# Mutating a minibinder against a Eubacteriales acylphosphatase

Target, an acylphosphatase from Eubacteriales: MIRKHLYVMGRVQGVGFRFFAQRQAAAFHLSGYVQNLDNGMVELEIQGEPEDIEKFLLAVSRGTTWIQPERIWQEDMPVTPESGFYRKG

Starting minibinder, 90 residues: QYSSSIKNPKLGVSLKLYVEDGKLKAKVLYIAKNGELRPLTEELPAEPSYDLEAIDVEKVGNSYRFRIKIGGKEKTLSISKKALENAPIQ

Predicted starting complex, target first:
């Protein structure tokens, strides 16, 4: 089990990204959160098994017709006791 | 000034990490299949550091994934091929 802090940049706000992220997190058994930032980025923390996190990252980088991610920043962070995946803001 | 670079000629990309105006920045150069050079510069969401290292790059799906170190801590920057192809021509 690992936890990652993410910033996603591109056409990612106002296009259903947070709902998409919730669906992917549920599908891949990830906990954490997703939040729009005032600078146009989307911030996430995702926690789960390394292979499930990789599936999530691939799904996010692919996006949808409306969601067009261009850049993803990721860094490791400590795991925390947490279940569920929440929208903030 | 603090900087570090990595090149991958097989993938046709390079990355330079550097500090400018107190901000950590990355300049990515991409050579499109038609030979055009496509630069992309962006500010990274991390504190500047004296200890910068561009480690490697690999292609993952439709993106280029750069491994880097900042102050001894490993980070990853992924940039979609589409974003690089849409960057301004030099």

The site centred on the target strand running from Glu70 to Glu75. Binder Thr76, Ser78 and Ser80 paired with it through backbone hydrogen bonds to Gln74, Ile72 and Glu70, respectively. Binder Leu44, Pro45, Ala46, Ile68, Ile70, Lys75 and Leu77 gathered around target Trp73. Salt bridges joined binder Glu42 to target Arg71, binder Arg65 to target Glu54, and binder Lys75 to target Glu75.

All structures and binding effects described here came from a prediction model, not from laboratory experiments. Each variant was made from the best design so far, called the parent sequence, and was compared with it.

## 1. Binder positions 65 and 76

Introduced together, arginine 65 to glutamate and threonine 76 to serine gave a lower predicted affinity. Arg65 had formed a salt bridge with target Glu54, whereas Glu65 only grazed target Gln74. Ser76 kept the threonine's backbone hydrogen bond and packing with Gln74. Replacing an attractive charge with a repulsive one was the likelier cause, although the mutations were not tested separately. Both were discarded.

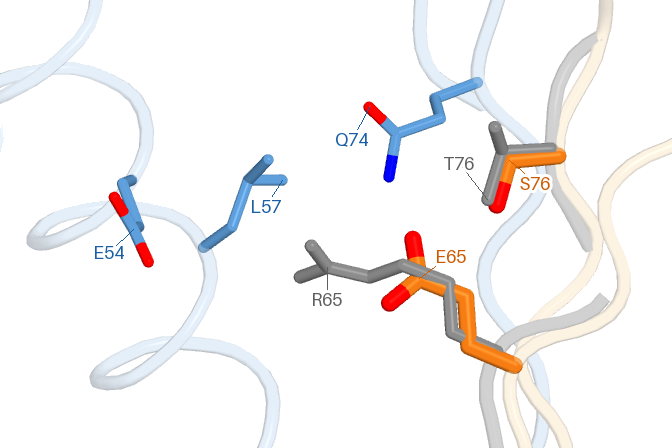
Arginine 65 to glutamate and threonine 76 to serine, with old side chains in gray, new ones in orange, and target Glu54, Leu57 and Gln74 in blue. Each close-up shows one of several predicted models, with close polar atoms joined by dashes; a bond that most other predictions lack is treated as absent in the text.

## 2. Binder position 78

The binder with serine 78 to methionine was predicted to bind more avidly than the parent sequence. Serine had offered only a backbone hydrogen bond to target Ile72. Methionine kept that bond and also packed against Ile72, so the gain probably came from its long, flexible side chain covering nonpolar surface. This variant became the parent sequence.

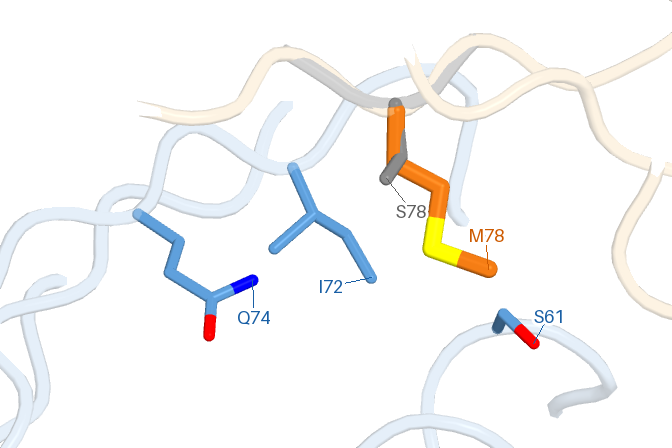
Serine 78 to methionine, with target Ser61, Ile72 and Gln74.

## 3. Binder position 74

Glutamate 74 to methionine rendered the binder more potent at binding in the model. Both side chains made only marginal contact with target Glu75 and Asp76, so direct contacts did not explain the gain. Removing a negative charge near these acidic residues may have eased repulsion. Met74 was carried forward.

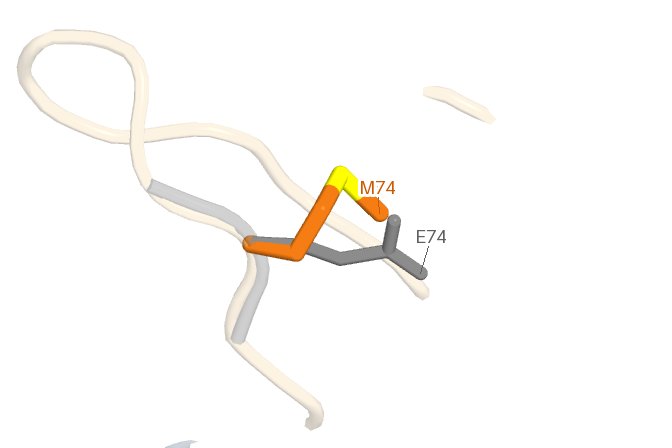
Glutamate 74 to methionine, with no target residue close enough to be drawn.

## 4. Binder position 75

Lysine 75 to alanine appeared to compromise predicted binding severely. Lysine had lain against target Trp73 and Glu75 and formed a salt bridge with the latter. Alanine retained only the Trp73 contact. The binder also shifted, separating its Glu42 from target Arg71 and its Leu44 from Trp73. The long, charged side chain therefore seemed to help hold the whole pose. Lys75 stayed.

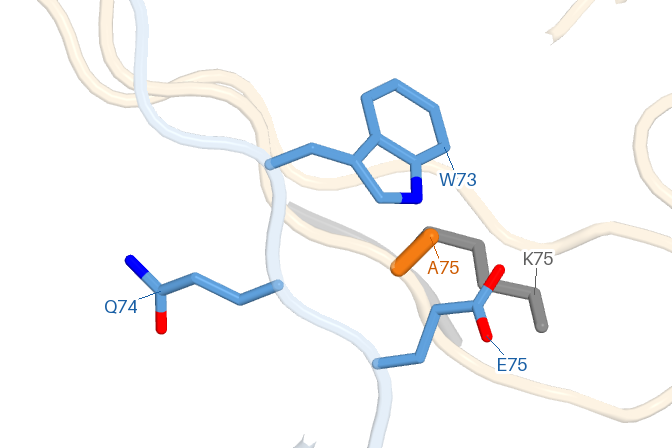
Lysine 75 to alanine, with target Trp73, Gln74 and Glu75.

## 5. Binder position 9

Introduced into the binder, proline 9 to aspartate left the predicted affinity about the same. Neither residue at this loop position made lasting contact with the target, which probably explained why the added charge and backbone freedom mattered little. The mutation was not kept.

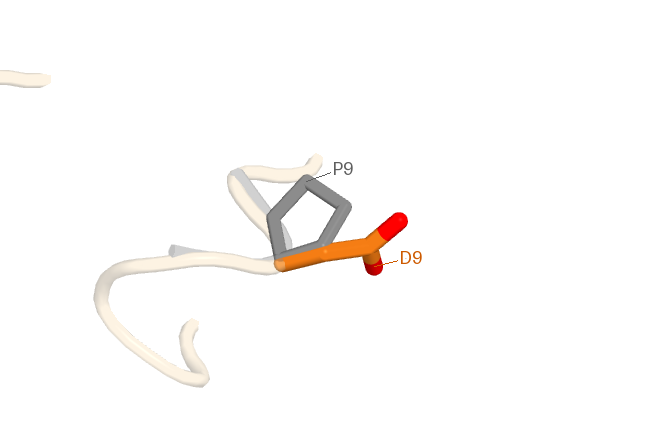
Proline 9 to aspartate, with no target residue near enough to show.

## 6. Binder position 75

The binder with lysine 75 to arginine was expected to bind about as avidly as the parent sequence. Arginine reproduced the packing against target Trp73 and Glu75, along with the salt bridge to Glu75. Taken with the alanine variant, this suggested that length and positive charge mattered more than the particular basic group. The parent sequence kept its lysine.

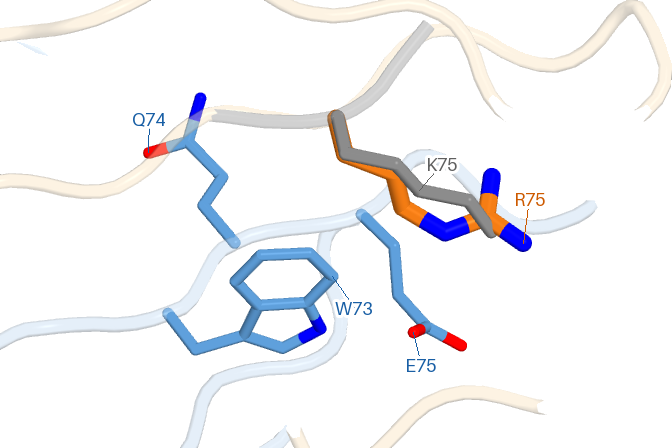
Lysine 75 to arginine, with target Trp73, Gln74 and Glu75.

## 7. Binder position 16

Lysine 16 to arginine left the binder roughly equally potent in the prediction. The mutation preserved the charge on the binder's second strand, where neither side chain consistently reached the target. It was not carried forward.

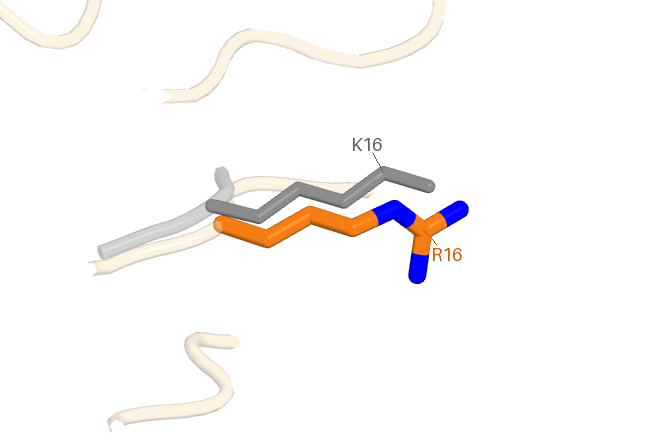
Lysine 16 to arginine, with no target residue within drawing range.

## 8. Binder position 78

Methionine 78 to leucine appeared to weaken binding in the model. Like methionine, leucine hydrogen-bonded to target Ile72 through the backbone and packed against it, so the contacts alone did not account for the loss. The shorter, branched side chain may have fitted that surface less closely. Met78 remained.

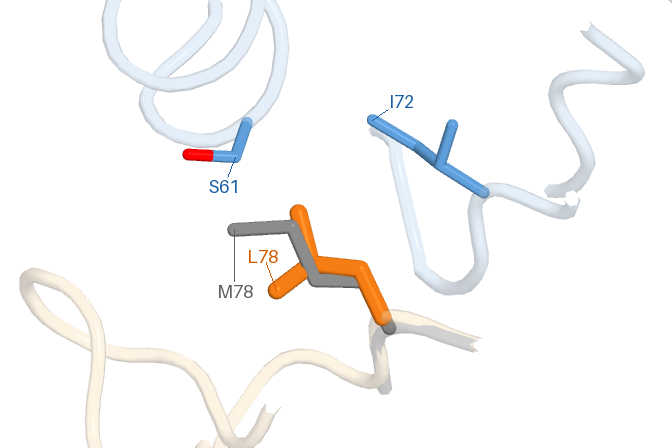
Methionine 78 to leucine, with target Ser61 and Ile72.

## 9. Binder positions 46 and 78

Introduced together, alanine 46 to leucine and methionine 78 to asparagine gave a far lower predicted affinity. The model could no longer place the binder reliably, leaving the new contacts unknown. Loop residue Ala46 had touched target Trp73, where leucine may have been too bulky. Asparagine put a short polar group where methionine had covered target Ile72. Either could have been responsible, and both were dropped.

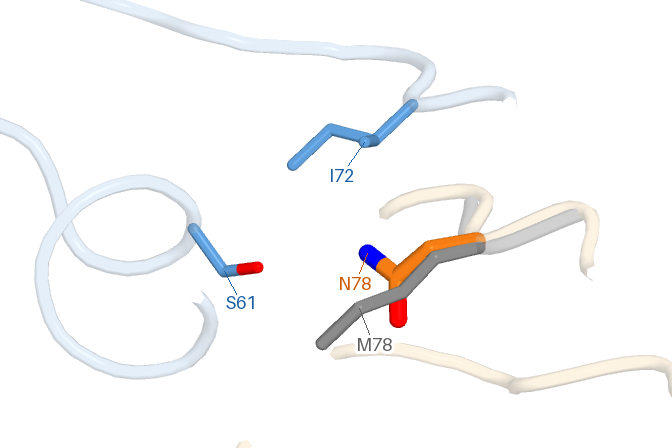
Methionine 78 to asparagine, with target Ser61 and Ile72.

## 10. Binder positions 44, 77 and 80

The binder with leucine 44 to asparagine, leucine 77 to phenylalanine and serine 80 to aspartate was predicted to bind far less avidly than the parent sequence. No dependable binding pose emerged. Both leucines had packed against target Trp73, and Ser80 had packed and paired with target Glu70. Polarity at 44, bulk at 77 and a negative charge beside Glu70 were all plausible but inseparable causes. None of the mutations was kept.

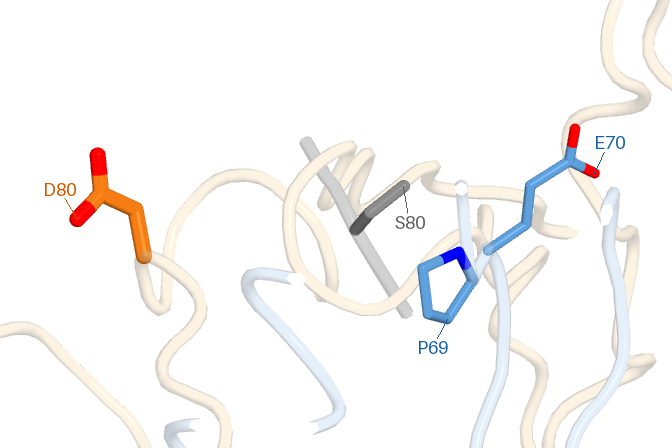
Serine 80 to aspartate, with the variant laid onto the earlier design's pose beside target Pro69 and Glu70.

## 11. Binder position 77

Leucine 77 to serine rendered the binder far less potent in the prediction, and its position on the target became uncertain. Leu77 had projected from the pairing strand onto target Trp73. A small polar serine probably left a gap beside the indole ring and may also have loosened the binder's own hydrophobic packing. Leu77 was retained.

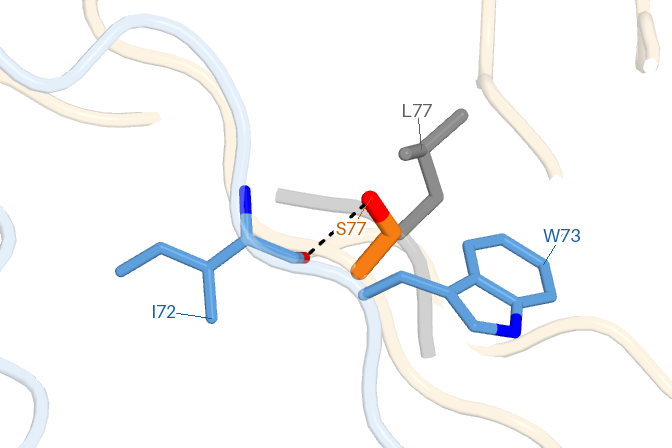
Leucine 77 to serine, with target Ile72 and Trp73.

## 12. Binder positions 44 and 70

Leucine 44 to alanine combined with isoleucine 70 to arginine appeared to compromise predicted binding heavily. The model did not settle on a trustworthy complex. Both original residues had contacted target Trp73. Alanine removed nonpolar bulk and arginine brought a charge into the same cluster, so either might have disrupted it. The parent sequence was unchanged.

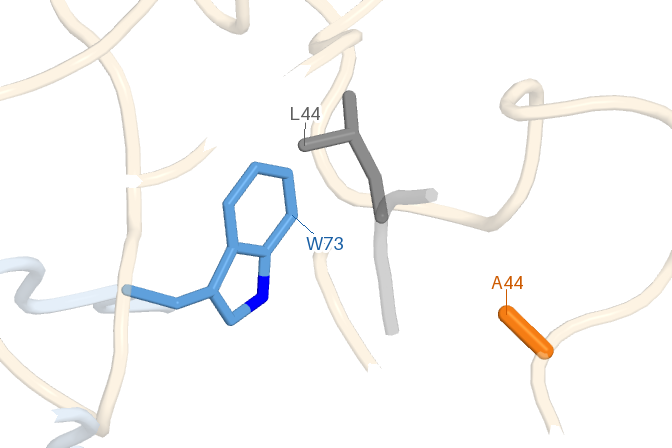
Leucine 44 to alanine, with the variant superimposed on the earlier design's pose next to target Trp73.

## 13. Binder position 77

Introduced into the binder, leucine 77 to methionine lowered the predicted affinity. Methionine still packed against target Trp73, and the loss was smaller than with serine. Nonpolar character seemed to preserve the pose, while leucine's compact, branched shape may have filled the space better. The mutation was rejected.

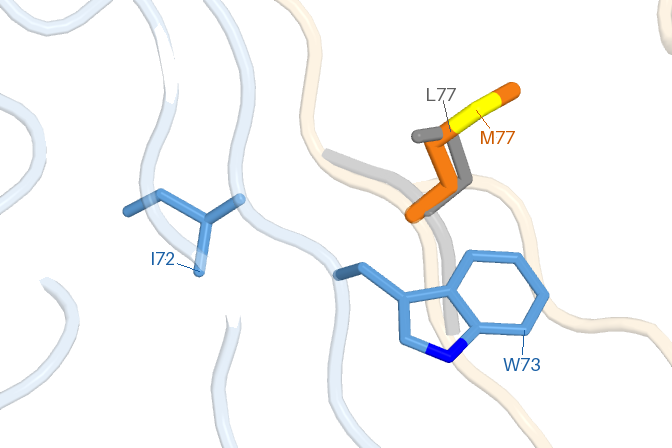
Leucine 77 to methionine, with target Ile72 and Trp73.

## 14. Binder position 60

The binder with valine 60 to isoleucine was expected to bind about as avidly as the parent sequence. By this stage Val60, on the binder's fifth strand, rested against Leu58 of a target helix. Isoleucine made the same contact, and its extra carbon apparently added little. Val60 stayed.

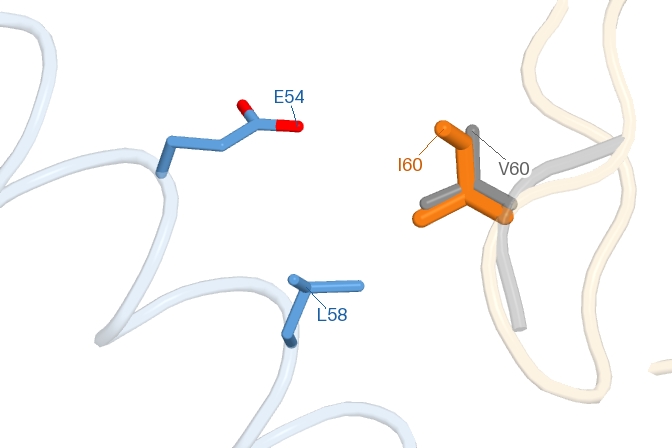
Valine 60 to isoleucine, with target Glu54 and Leu58.

## 15. Binder position 78

Methionine 78 to tyrosine made the binder far less potent in the model. Tyrosine kept the backbone hydrogen bond and packing with target Ile72. Elsewhere, binder Ser80 gained a hydrogen bond to the backbone of target Glu70, while binder Val60 lost contact with target Leu58. The large, rigid ring may have pushed the binder away from the target helix. Met78 was kept.

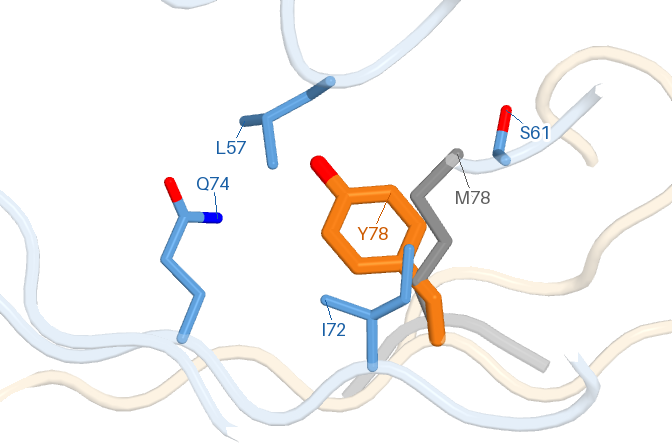
Methionine 78 to tyrosine, with target Leu57, Ser61, Ile72 and Gln74.

## 16. Binder position 77

Leucine 77 to isoleucine appeared to weaken predicted binding. Whereas leucine had packed against target Trp73, isoleucine only brushed Trp73 and Ile72. The side chains are the same size, but isoleucine branches nearer the backbone, which probably kept its bulk away from the ring. Leu77 remained in place.

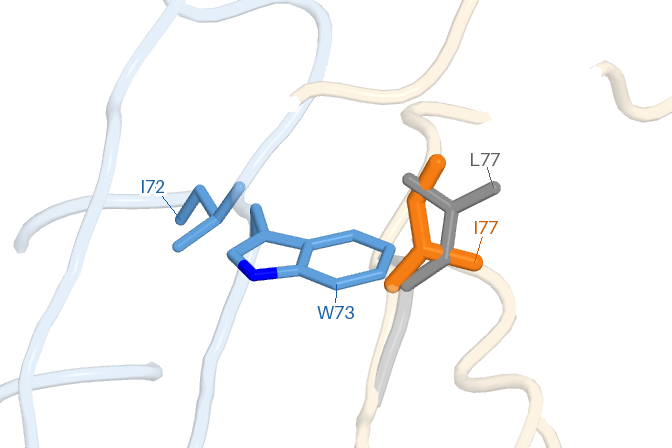
Leucine 77 to isoleucine, with target Ile72 and Trp73.

## 17. Binder positions 32, 75 and 87

Introduced together, alanine 32 to aspartate, lysine 75 to arginine and alanine 87 to serine improved the predicted affinity. Arg75 preserved lysine's packing against target Trp73 and Glu75 and its salt bridge to Glu75. Positions 32 and 87 had no persistent target contact before or after. Because arginine alone had been neutral in variant 6, the gain may have involved these more polar residues or the combination, but the contacts did not explain it. All three mutations entered the parent sequence.

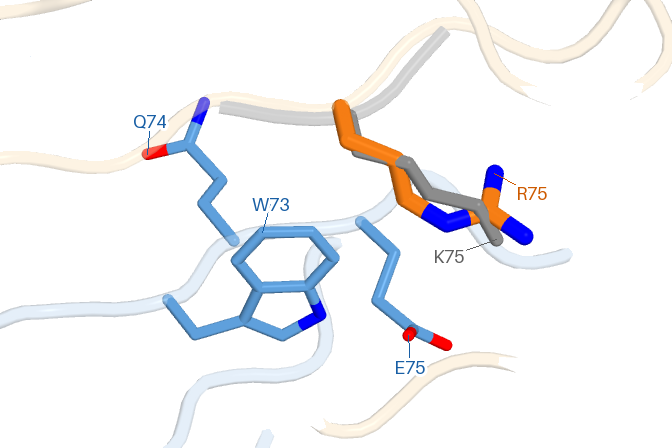
Lysine 75 to arginine, with target Trp73, Gln74 and Glu75.

## 18. Binder positions 15 and 42

The binder with leucine 15 to methionine and glutamate 42 to serine was predicted to bind more avidly than the parent sequence. Glu42 had packed against target Arg71 and formed a salt bridge with it, whereas Ser42 made a hydrogen bond to it. Neither residue at position 15 engaged the target consistently. The salt bridge thus seemed dispensable, though the gain could not be assigned to either mutation. Both were carried forward.

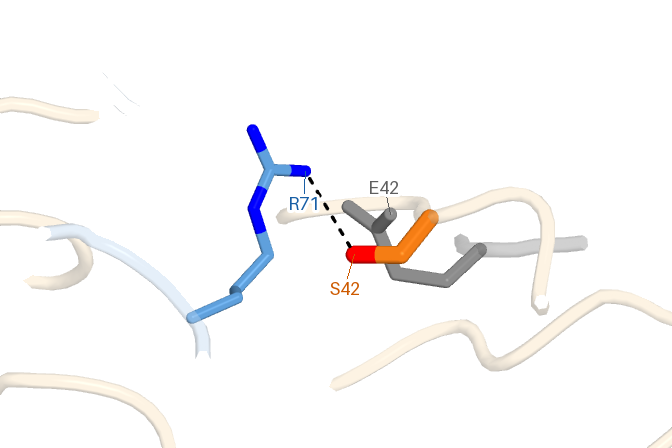
Glutamate 42 to serine, with target Arg71.

## 19. Binder positions 42, 44 and 75

Serine 42 to alanine, leucine 44 to methionine and arginine 75 to glutamine together rendered the binder far less potent in the prediction, with no reliable placement on the target. Alanine lacked the hydroxyl for bonding to target Arg71, methionine altered a side chain that had packed against target Trp73, and glutamine could not form a salt bridge with target Glu75. The lost charge echoed variant 4, but no single cause was isolated. The variant was discarded.

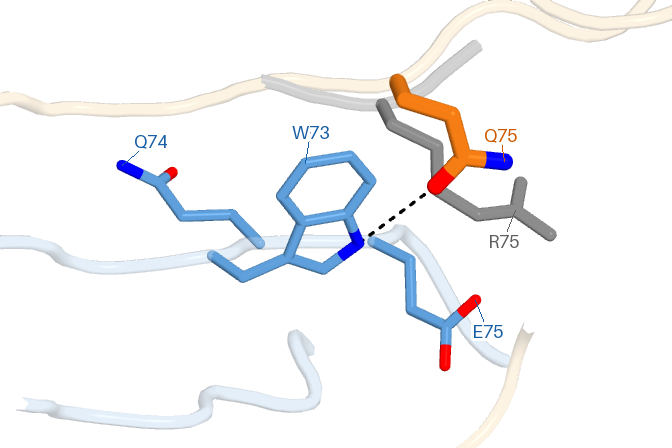
Arginine 75 to glutamine, with target Trp73, Gln74 and Glu75.

## The best design

Variant 18 was the best design, with a confidently modelled interface and much stronger predicted binding than the starting minibinder. It had acquired Met15, Asp32, Ser42, Met74, Arg75, Met78 and Ser87.

Final sequence: QYSSSIKNPKLGVSMKLYVEDGKLKAKVLYIDKNGELRPLTSELPAEPSYDLEAIDVEKVGNSYRFRIKIGGKMRTLMISKKALENSPIQ

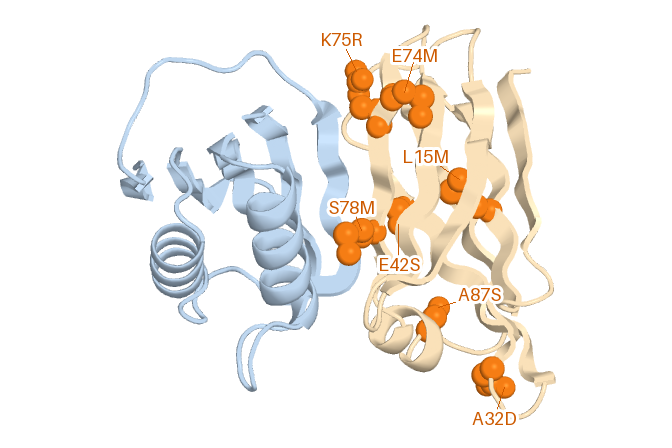
The whole final complex, with the target in pale blue, the binder in pale orange and side chains that differ from the start as orange spheres.

## What this target wants from a binder

The predictions favored a binder strand paired with target Gln74, Ile72 and Glu70 through the backbone at positions 76, 78 and 80, next to a nonpolar cluster around target Trp73. That cluster included binder Leu44, Pro45, Ile68, Ile70 and Leu77. Shape seemed to matter at 77, where leucine outperformed methionine, isoleucine and especially serine. Every variant that changed Leu44 or Ile70 fared badly, though always alongside other mutations.

At binder position 78, the model preferred methionine to serine, leucine and particularly tyrosine, even though its packing against target Ile72 was no longer evident in the final complex. At 60, valine or isoleucine served equally against target Leu58.

The predictions also favored lysine or arginine at binder position 75, facing target Glu75, and methionine over glutamate at 74. Keeping binder Arg65 opposite target Glu54 and a hydrogen-bonding partner for target Arg71 at 42 was consistent with the results, but neither was tested alone. The changes most clearly disfavored were a small polar residue at 77, the bulky tyrosine at 78 and a short, uncharged side chain at 75.